Side chains at the interface of a minibinder and a DUF2017 protein

The target is a DUF2017 domain-containing protein from Acidimicrobiia, possibly a single domain of it: MALFGSRSNPVARRRSDGSFDLVLAPELRETIGALLGELDELVAEGPGDPSLRRLAPPAYLDDADKDAEYQLLAGDELRSSRQQAIAAVQGSLAKDRLSEDDLWAWLQSLNALRLVVGTRLGIDDDHHEHDPDAEGPDAGLWSIYDFATWLQYSVLKALGG

Its site is mostly helical, mixing nonpolar and polar side chains, with loops alongside. The starting minibinder, our first template, has 63 residues: MELRNKSRDGDEYTIDLDEFKEEESIKEYRFRLPYGVDYVTVIKVGNVLAVLTPYRRQKYILN

Computed backbone of the complex, before any changes:
Amino acid sequence: MALFGSRSNPVARRRSDGSFDLVLAPELRETIGALLGELDELVAEGPGDPSLRRLAPPAYLDDADKDAEYQLLAGDELRSSRQQAIAAVQGSLAKDRLSEDDLWAWLQSLNALRLVVGTRLGIDDDHHEHDPDAEGPDAGLWSIYDFATWLQYSVLKALGG
Amino acid sequence: MELRNKSRDGDEYTIDLDEFKEEESIKEYRFRLPYGVDYVTVIKVGNVLAVLTPYRRQKYILN
Repeated sequence: MALFGSRSNPVARRRSDGSFDLVLAPELRETIGALLGELDELVAEGPGDPSLRRLAPPAYLDDADKDAEYQLLAGDELRSSRQQAIAAVQGSLAKDRLSEDDLWAWLQSLNALRLVVGTRLGIDDDHHEHDPDAEGPDAGLWSIYDFATWLQYSVLKALGG
Repeated sequence: MELRNKSRDGDEYTIDLDEFKEEESIKEYRFRLPYGVDYVTVIKVGNVLAVLTPYRRQKYILN
């Protein structure tokens, strides 16, 4: 039993030289790779999916032509940064040792995943959640949302240690 | 405690950390700006915060 309530970080552990040991179980690494691969494919197909709306929120609510121009000019930077972060996470999954910048890429990529999943779940819309439909994709979406949340917490804990 | 932040277009907004309940480790904020909504995720682990937006990230150590 855990008498002191503290355990080693199950995701990453800081070393004395400022790098981090990636200790996450291989099956969870595989799950992360699959989830971020799906996200990457979704993003690569372009802006049509409504679940992507929180990744590039509109700048001009009342002028679709002006907003499209804004998204074209500013969206390249956001898209490039996100793709770099996803690629950094994908490349890190086979490593034993990660840099601080790698872990920041984890936080950023998982945040994008949470925003997409949260949009599909309706988390911050006034329509509340509905119906967490036990037989539907909502049960799986909540599991992904919770997994990403747990990972972000664990990664930040390592970064702060 | 409050953190000042800026949208990509320079609109200022304030993140109110007193809205974190003791047991919360992650909270999403929505800031309505003149031209849209900024979605900001704050992750809190002890005295360490990460503030994540679609376009920037920041780490704070609270004392």

All structures and binding changes here are computed, not measured. Each mutant is made from and compared with the template, meaning the best design so far.

Problem: Binder I26 rests against target R114 and T149. How does I26Y change predicted affinity?

Solution: It falls sharply, and the binder cannot be placed reliably. Tyrosine is probably too bulky here.

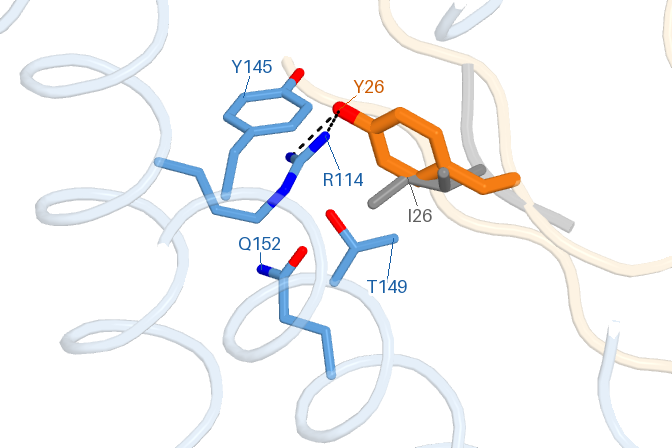
I26Y near target R114, Y145, T149 and Q152, with the old side chain gray, the new one orange and the target's residues blue. Only one of the repeated predictions is pictured each time, with dashes for its possible hydrogen bonds; some don't hold up in repeat predictions, and the text doesn't count them.

Problem: Binder S25 touches target Y153, I26 touches R114 and T149, and A50 touches W104 and L156. What does S25V/I26D/A50T mean for binding?

Solution: Predicted binding is greatly reduced, with no dependable structure. Burying aspartate's charge may be costly, though any of the mutations could contribute.

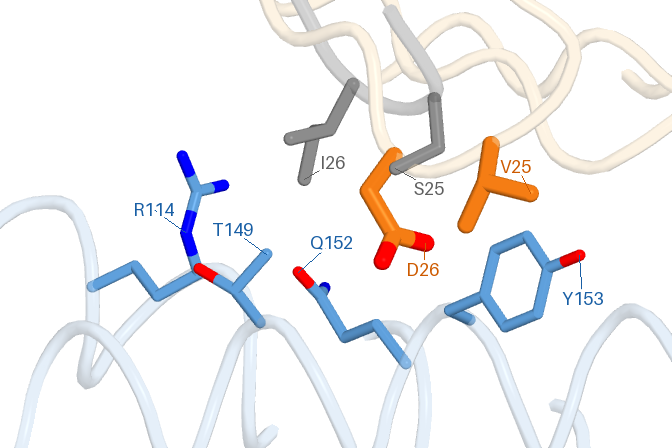
S25V/I26D laid onto the template's pose, near target R114, T149 and Y153.

Problem: Binder R30 hydrogen-bonds to target D124's backbone and T41 to target N111, while A50 meets target W104 and L156. Is R30Y/T41Y/A50L a weaker or stronger partner?

Solution: Far weaker, the prediction suggests, and its placement is uncertain. Larger side chains at 41 and 50 may crowd the target's helices.

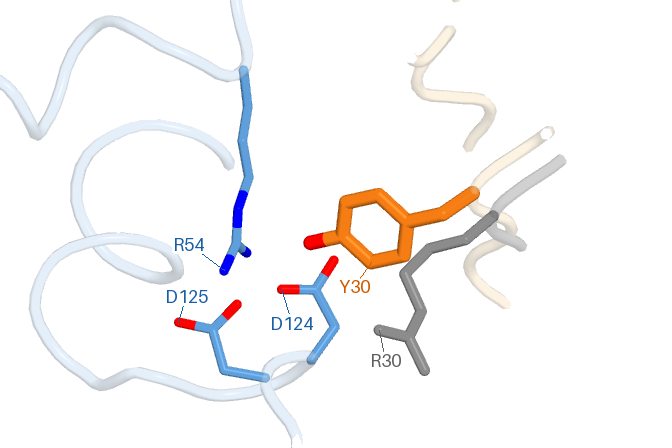
R30Y laid onto the template's pose, near target R54, D124 and D125.

Problem: Binder I43 lies against target Q152 and L156. How does predicted affinity respond to I43H?

Solution: It drops steeply, leaving no clear binding mode. A polar ring probably replaces isoleucine poorly beside the target's leucine.

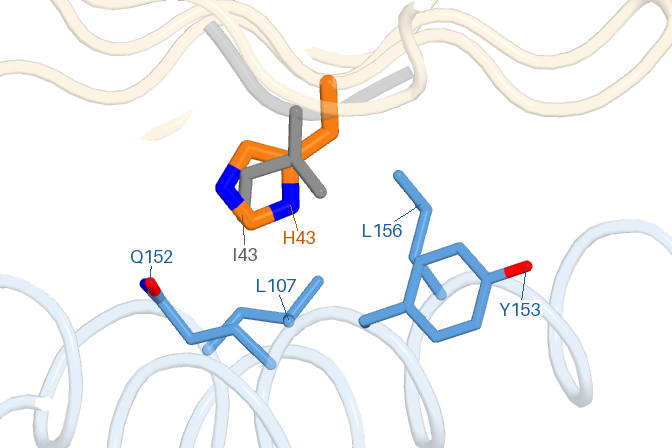
I43H near target L107, Q152, Y153 and L156.

Problem: Binder K59 leans on target W104. What is the consequence of K59I?

Solution: Modelled binding is reduced. Isoleucine keeps W104 and adds target L159, while contacts elsewhere shift. Lysine's flexible stem and charged tip may suit this spot better.

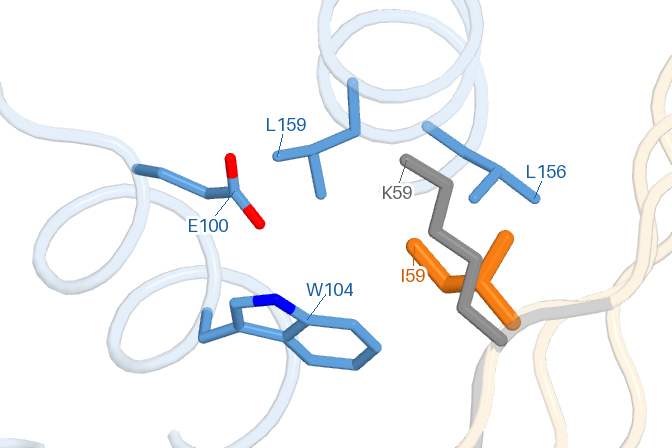
K59I near target E100, W104, L156 and L159.

Problem: Binder T41 hydrogen-bonds to target N111. Does T41Y alone make a weaker or stronger partner?

Solution: Weaker, by prediction, with no trustworthy pose. Tyrosine probably holds its hydroxyl too far out to keep that bond.

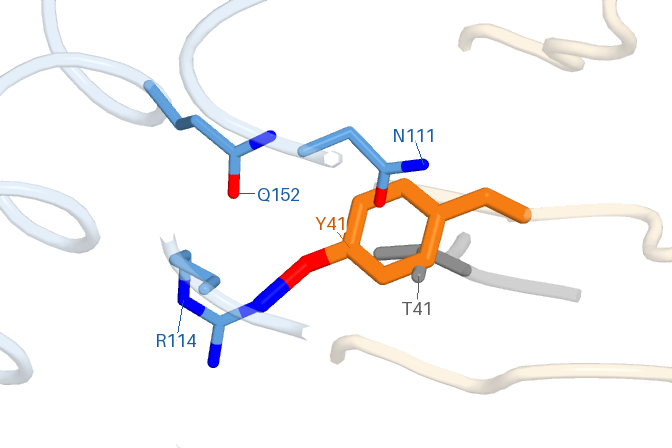
T41Y near target N111, R114 and Q152.

Problem: Binder T41 bonds to target N111, L52 touches L107 and N111, and Q58 grazes W104. What happens to predicted affinity with T41S/L52F/Q58Y?

Solution: It holds about steady, so the template stays. Serine keeps the hydrogen bond, phenylalanine adds target W104 and Q108, and tyrosine remains peripheral. The combination seems tolerated, although its effects might cancel.

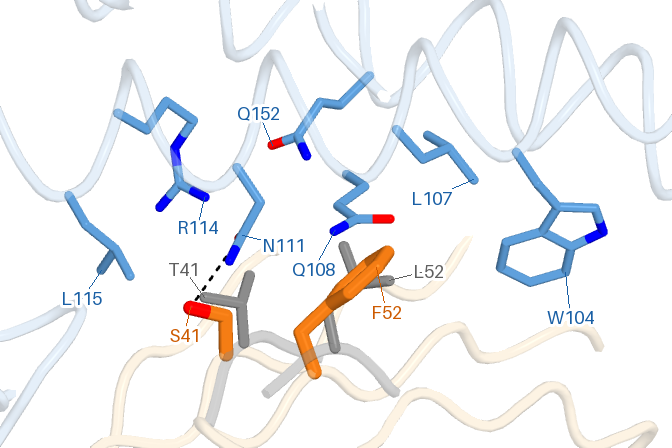
T41S/L52F near target W104, L107, Q108 and N111.

Problem: Binder loop residue Y35 touches target A59 and Y60, sharing a backbone hydrogen bond with the latter. What does Y35H do to binding?

Solution: Predicted binding is greatly enhanced, and this mutant becomes the template. Histidine makes no lasting contact, but binder E24 and I26 now meet target Y153 in place of S25, and T41 settles against target N111. Releasing the loop may let the strands seat better.

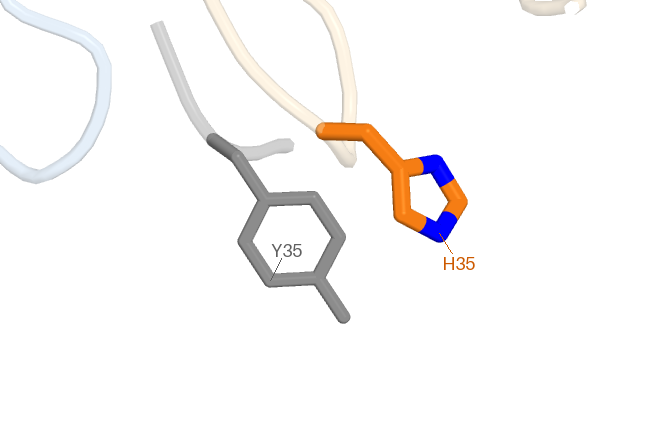
Y35H with the old binder laid onto the new pose and no target residue close enough to draw.

Problem: Binder E28 now forms salt bridges with target R54 and R114. How does E28D change predicted affinity?

Solution: It rises sharply, and E28D is carried forward. Aspartate bridges only to R114. The shorter side chain may hold that pairing with less loss of flexibility.

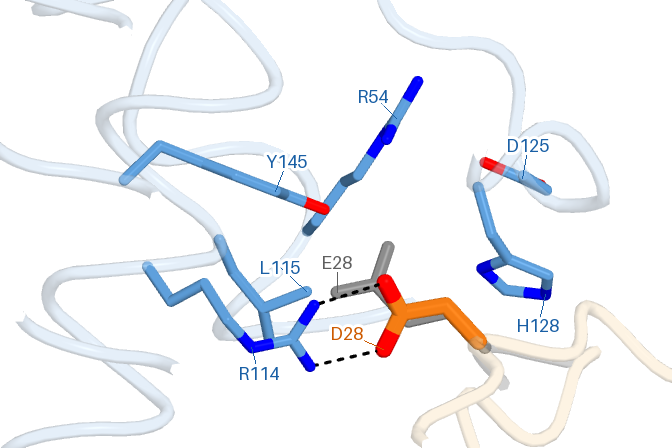
E28D near target R54, R114, L115 and D125.

Problem: Binder loop residue R8 has no stable target contact in this template. What follows for binding from R8W?

Solution: Computed binding is reduced. Tryptophan reaches target Y70 and binder Y55 hydrogen-bonds to it, but binder V37 loses target P58. The new contacts may come at the expense of fit elsewhere.

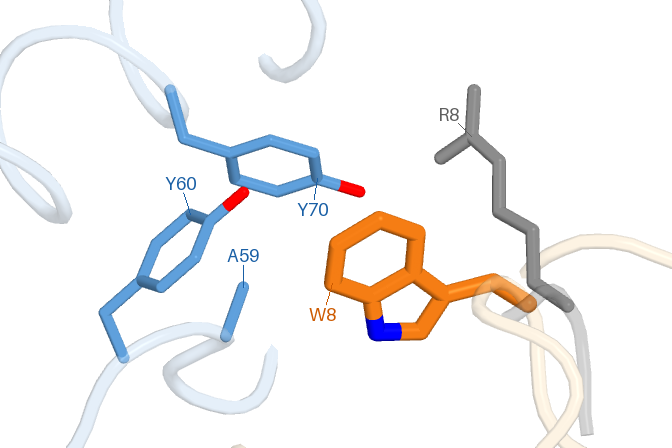
R8W near target A59, Y60 and Y70.

Problem: Binder R30 forms a salt bridge with target D125, Y39 touches R54 and P57, and Y55 touches L78. Is R30L/Y39W/Y55D weaker or stronger?

Solution: It is predicted to be much weaker, without a settled pose. Extra bulk at 39 or a charge beside target L78 could be responsible, but neither is isolated.

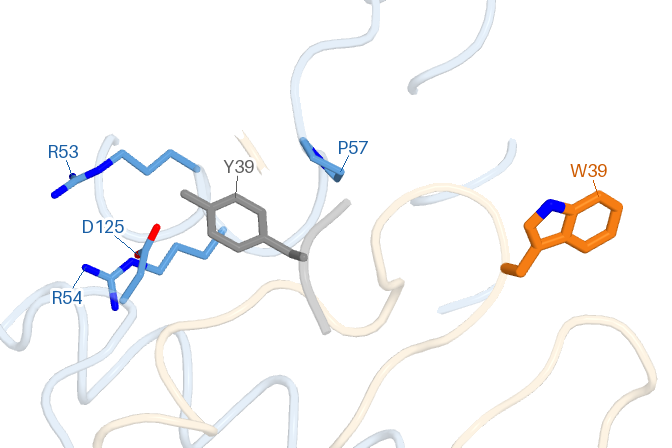
Y39W laid onto the template's pose, near target R53, R54, P57 and D125.

Problem: Binder H35 has no persistent partner on the target. Where does H35W take predicted affinity?

Solution: It falls. Tryptophan only brushes target P58, A59 and Y60. Since tyrosine also ranks below histidine, this loop may prefer a smaller, more polar ring.

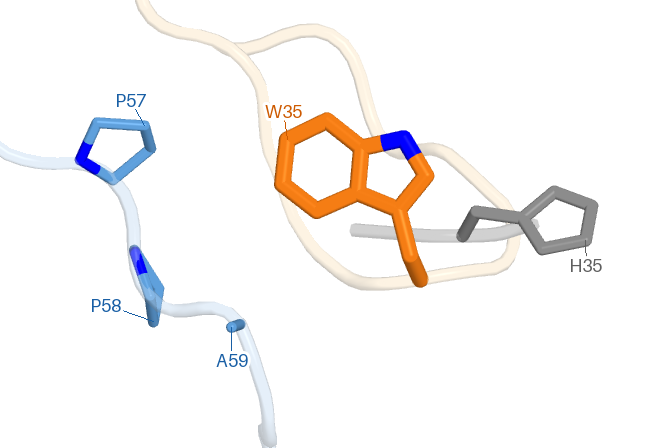
H35W near target P57, P58 and A59.

Problem: Binder R30 pairs with the charge of target D125. What does R30Y alone mean for binding?

Solution: Predicted binding is essentially unaltered, and the template stays. Tyrosine rests on target P58, and binder Y39 gains target L115, perhaps offsetting the lost salt bridge.

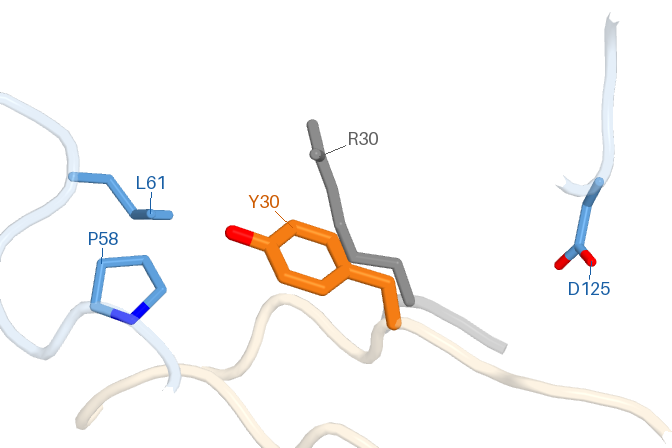
R30Y near target P58, L61 and D125.

Problem: Binder E24, I26 and I43 all touch target Y153, with I26 also meeting R114, and I43 meeting Q152 and L156. Is E24I/I26R/I43A a weaker or stronger partner?

Solution: Far weaker is the prediction, and no reliable complex emerges. Arginine may repel target R114, and alanine may leave a hollow, but their effects cannot be separated.

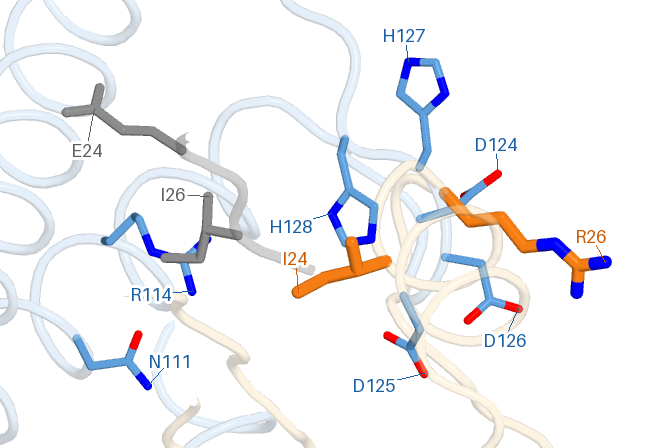
E24I/I26R laid onto the template's pose, near target N111, R114 and D124 to H128.

Problem: Binder D9 and R32 lack stable target contacts, while R57 lies on target W104 and forms a salt bridge with D101. How does D9F/R32E/R57E change predicted affinity?

Solution: It rises, and all three mutations enter the template. F9 grazes target Y70, E32 touches L61, and E57 keeps W104 while hydrogen-bonding to Q108. The backbones of binder V37 and T53 gain bonds to target P58 and Q108, respectively. These bonds may explain the gain, which cannot be assigned to one mutation.

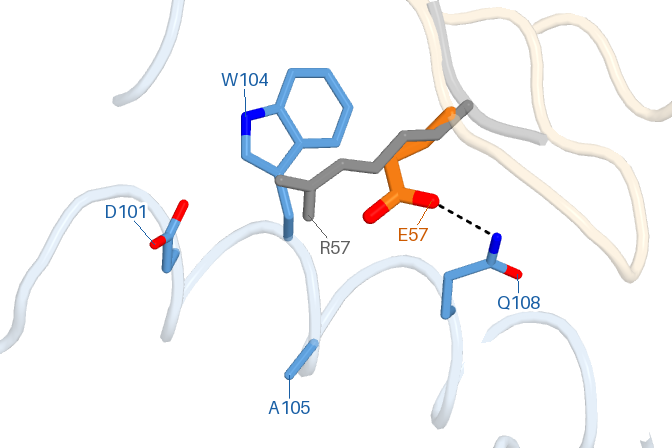
R57E near target D101, W104, A105 and Q108.

Problem: Binder R8 still has no regular target contact. What is the binding consequence of R8L?

Solution: Modelled binding is greatly reduced. Leucine only skims target Y70. Binder F9 and I26 gain contacts, while E32, Y39 and T41 lose packing against target L61, P58 and N111. As with tryptophan, a nonpolar residue here may shift the binder unfavorably.

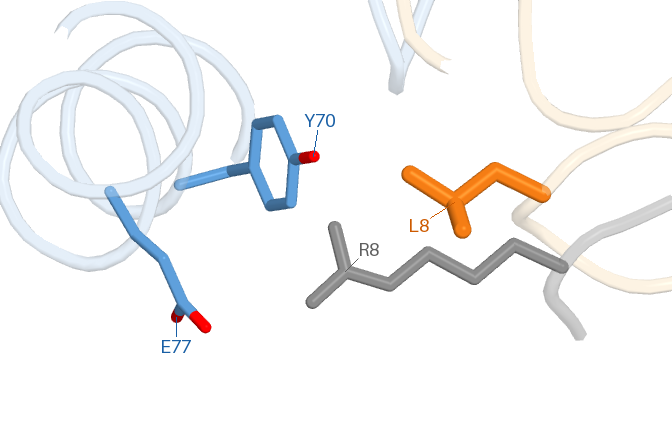
R8L near target Y70 and E77.

Problem: Binder I26 touches target R114 and Y153, and its backbone hydrogen-bonds to Y153. Is I26F weaker or stronger?

Solution: Much weaker, as predicted. Phenylalanine keeps those contacts and adds target T149, but binder E32, Y39 and T41 again lose packing as R8 and F9 gain some. Together with I26Y, this suggests that a ring here disturbs the wider fit.

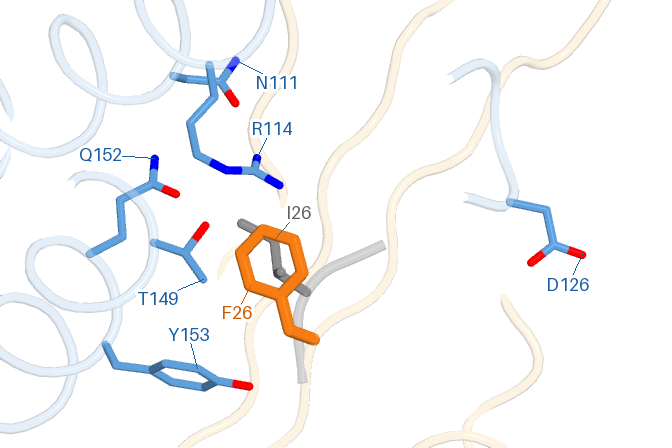
I26F near target R114, T149, Q152 and Y153.

Problem: Binder E24 touches target Y153, D28 pairs with R114, and A50 sits against W104 and L156. How does predicted affinity respond to E24L/D28G/A50I?

Solution: It falls steeply, and the pose becomes uncertain. Glycine cannot form the salt bridge and isoleucine may overfill alanine's space, though neither mutation is tested alone.

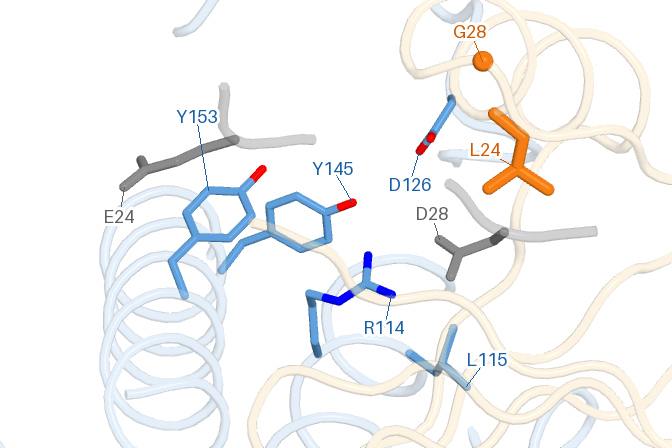
E24L/D28G laid onto the template's pose, near target R114, L115, Y145 and Y153.

The highest-ranked design carries D9F/E28D/R32E/Y35H/R57E. Its interface is confidently modelled, and its predicted binding is far better than the start's: MELRNKSRFGDEYTIDLDEFKEEESIKDYRFELPHGVDYVTVIKVGNVLAVLTPYREQKYILN

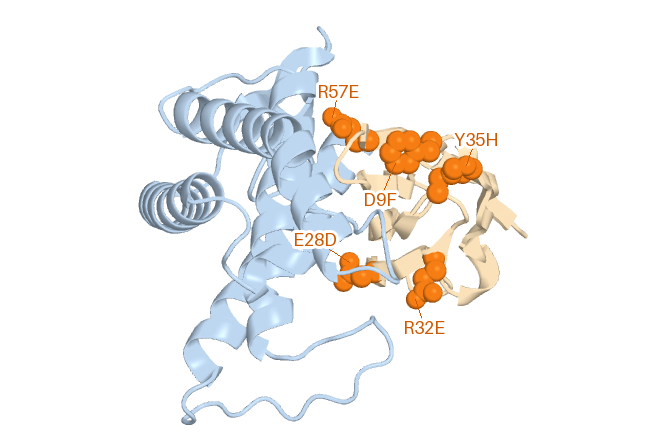
The final complex, with the target pale blue, the binder pale orange and side chains that differ from the start as orange spheres.

What does this target want from a binder? The predictions favor compact nonpolar side chains along its helices: binder I26 against target R114 and Y153, I43 and V45 against Y153 and L156, V48 against L156, and A50 and L52 against W104. The evidence is firmest at 26 and 43, which are mutated singly, while 52 accepts phenylalanine in one combination.

Among polar positions, they favor aspartate at binder 28 facing target R114, a small hydroxyl side chain at 41 facing N111, and lysine at 59 beside W104. Glutamate at 57, bonding to target Q108, is favored as part of a group. Binder V37 and Y39 cover the target loop around P58, and histidine is preferred at 35 despite making no lasting contact.

The predictions argue against aromatic rings at binder 26, tyrosine at 41, histidine at 43, larger rings at 35 and nonpolar replacements at 8 or 59. Enlarging A50 is also suspect, though tried only in combinations. An added contact is worth judging by what happens to the rest of the interface.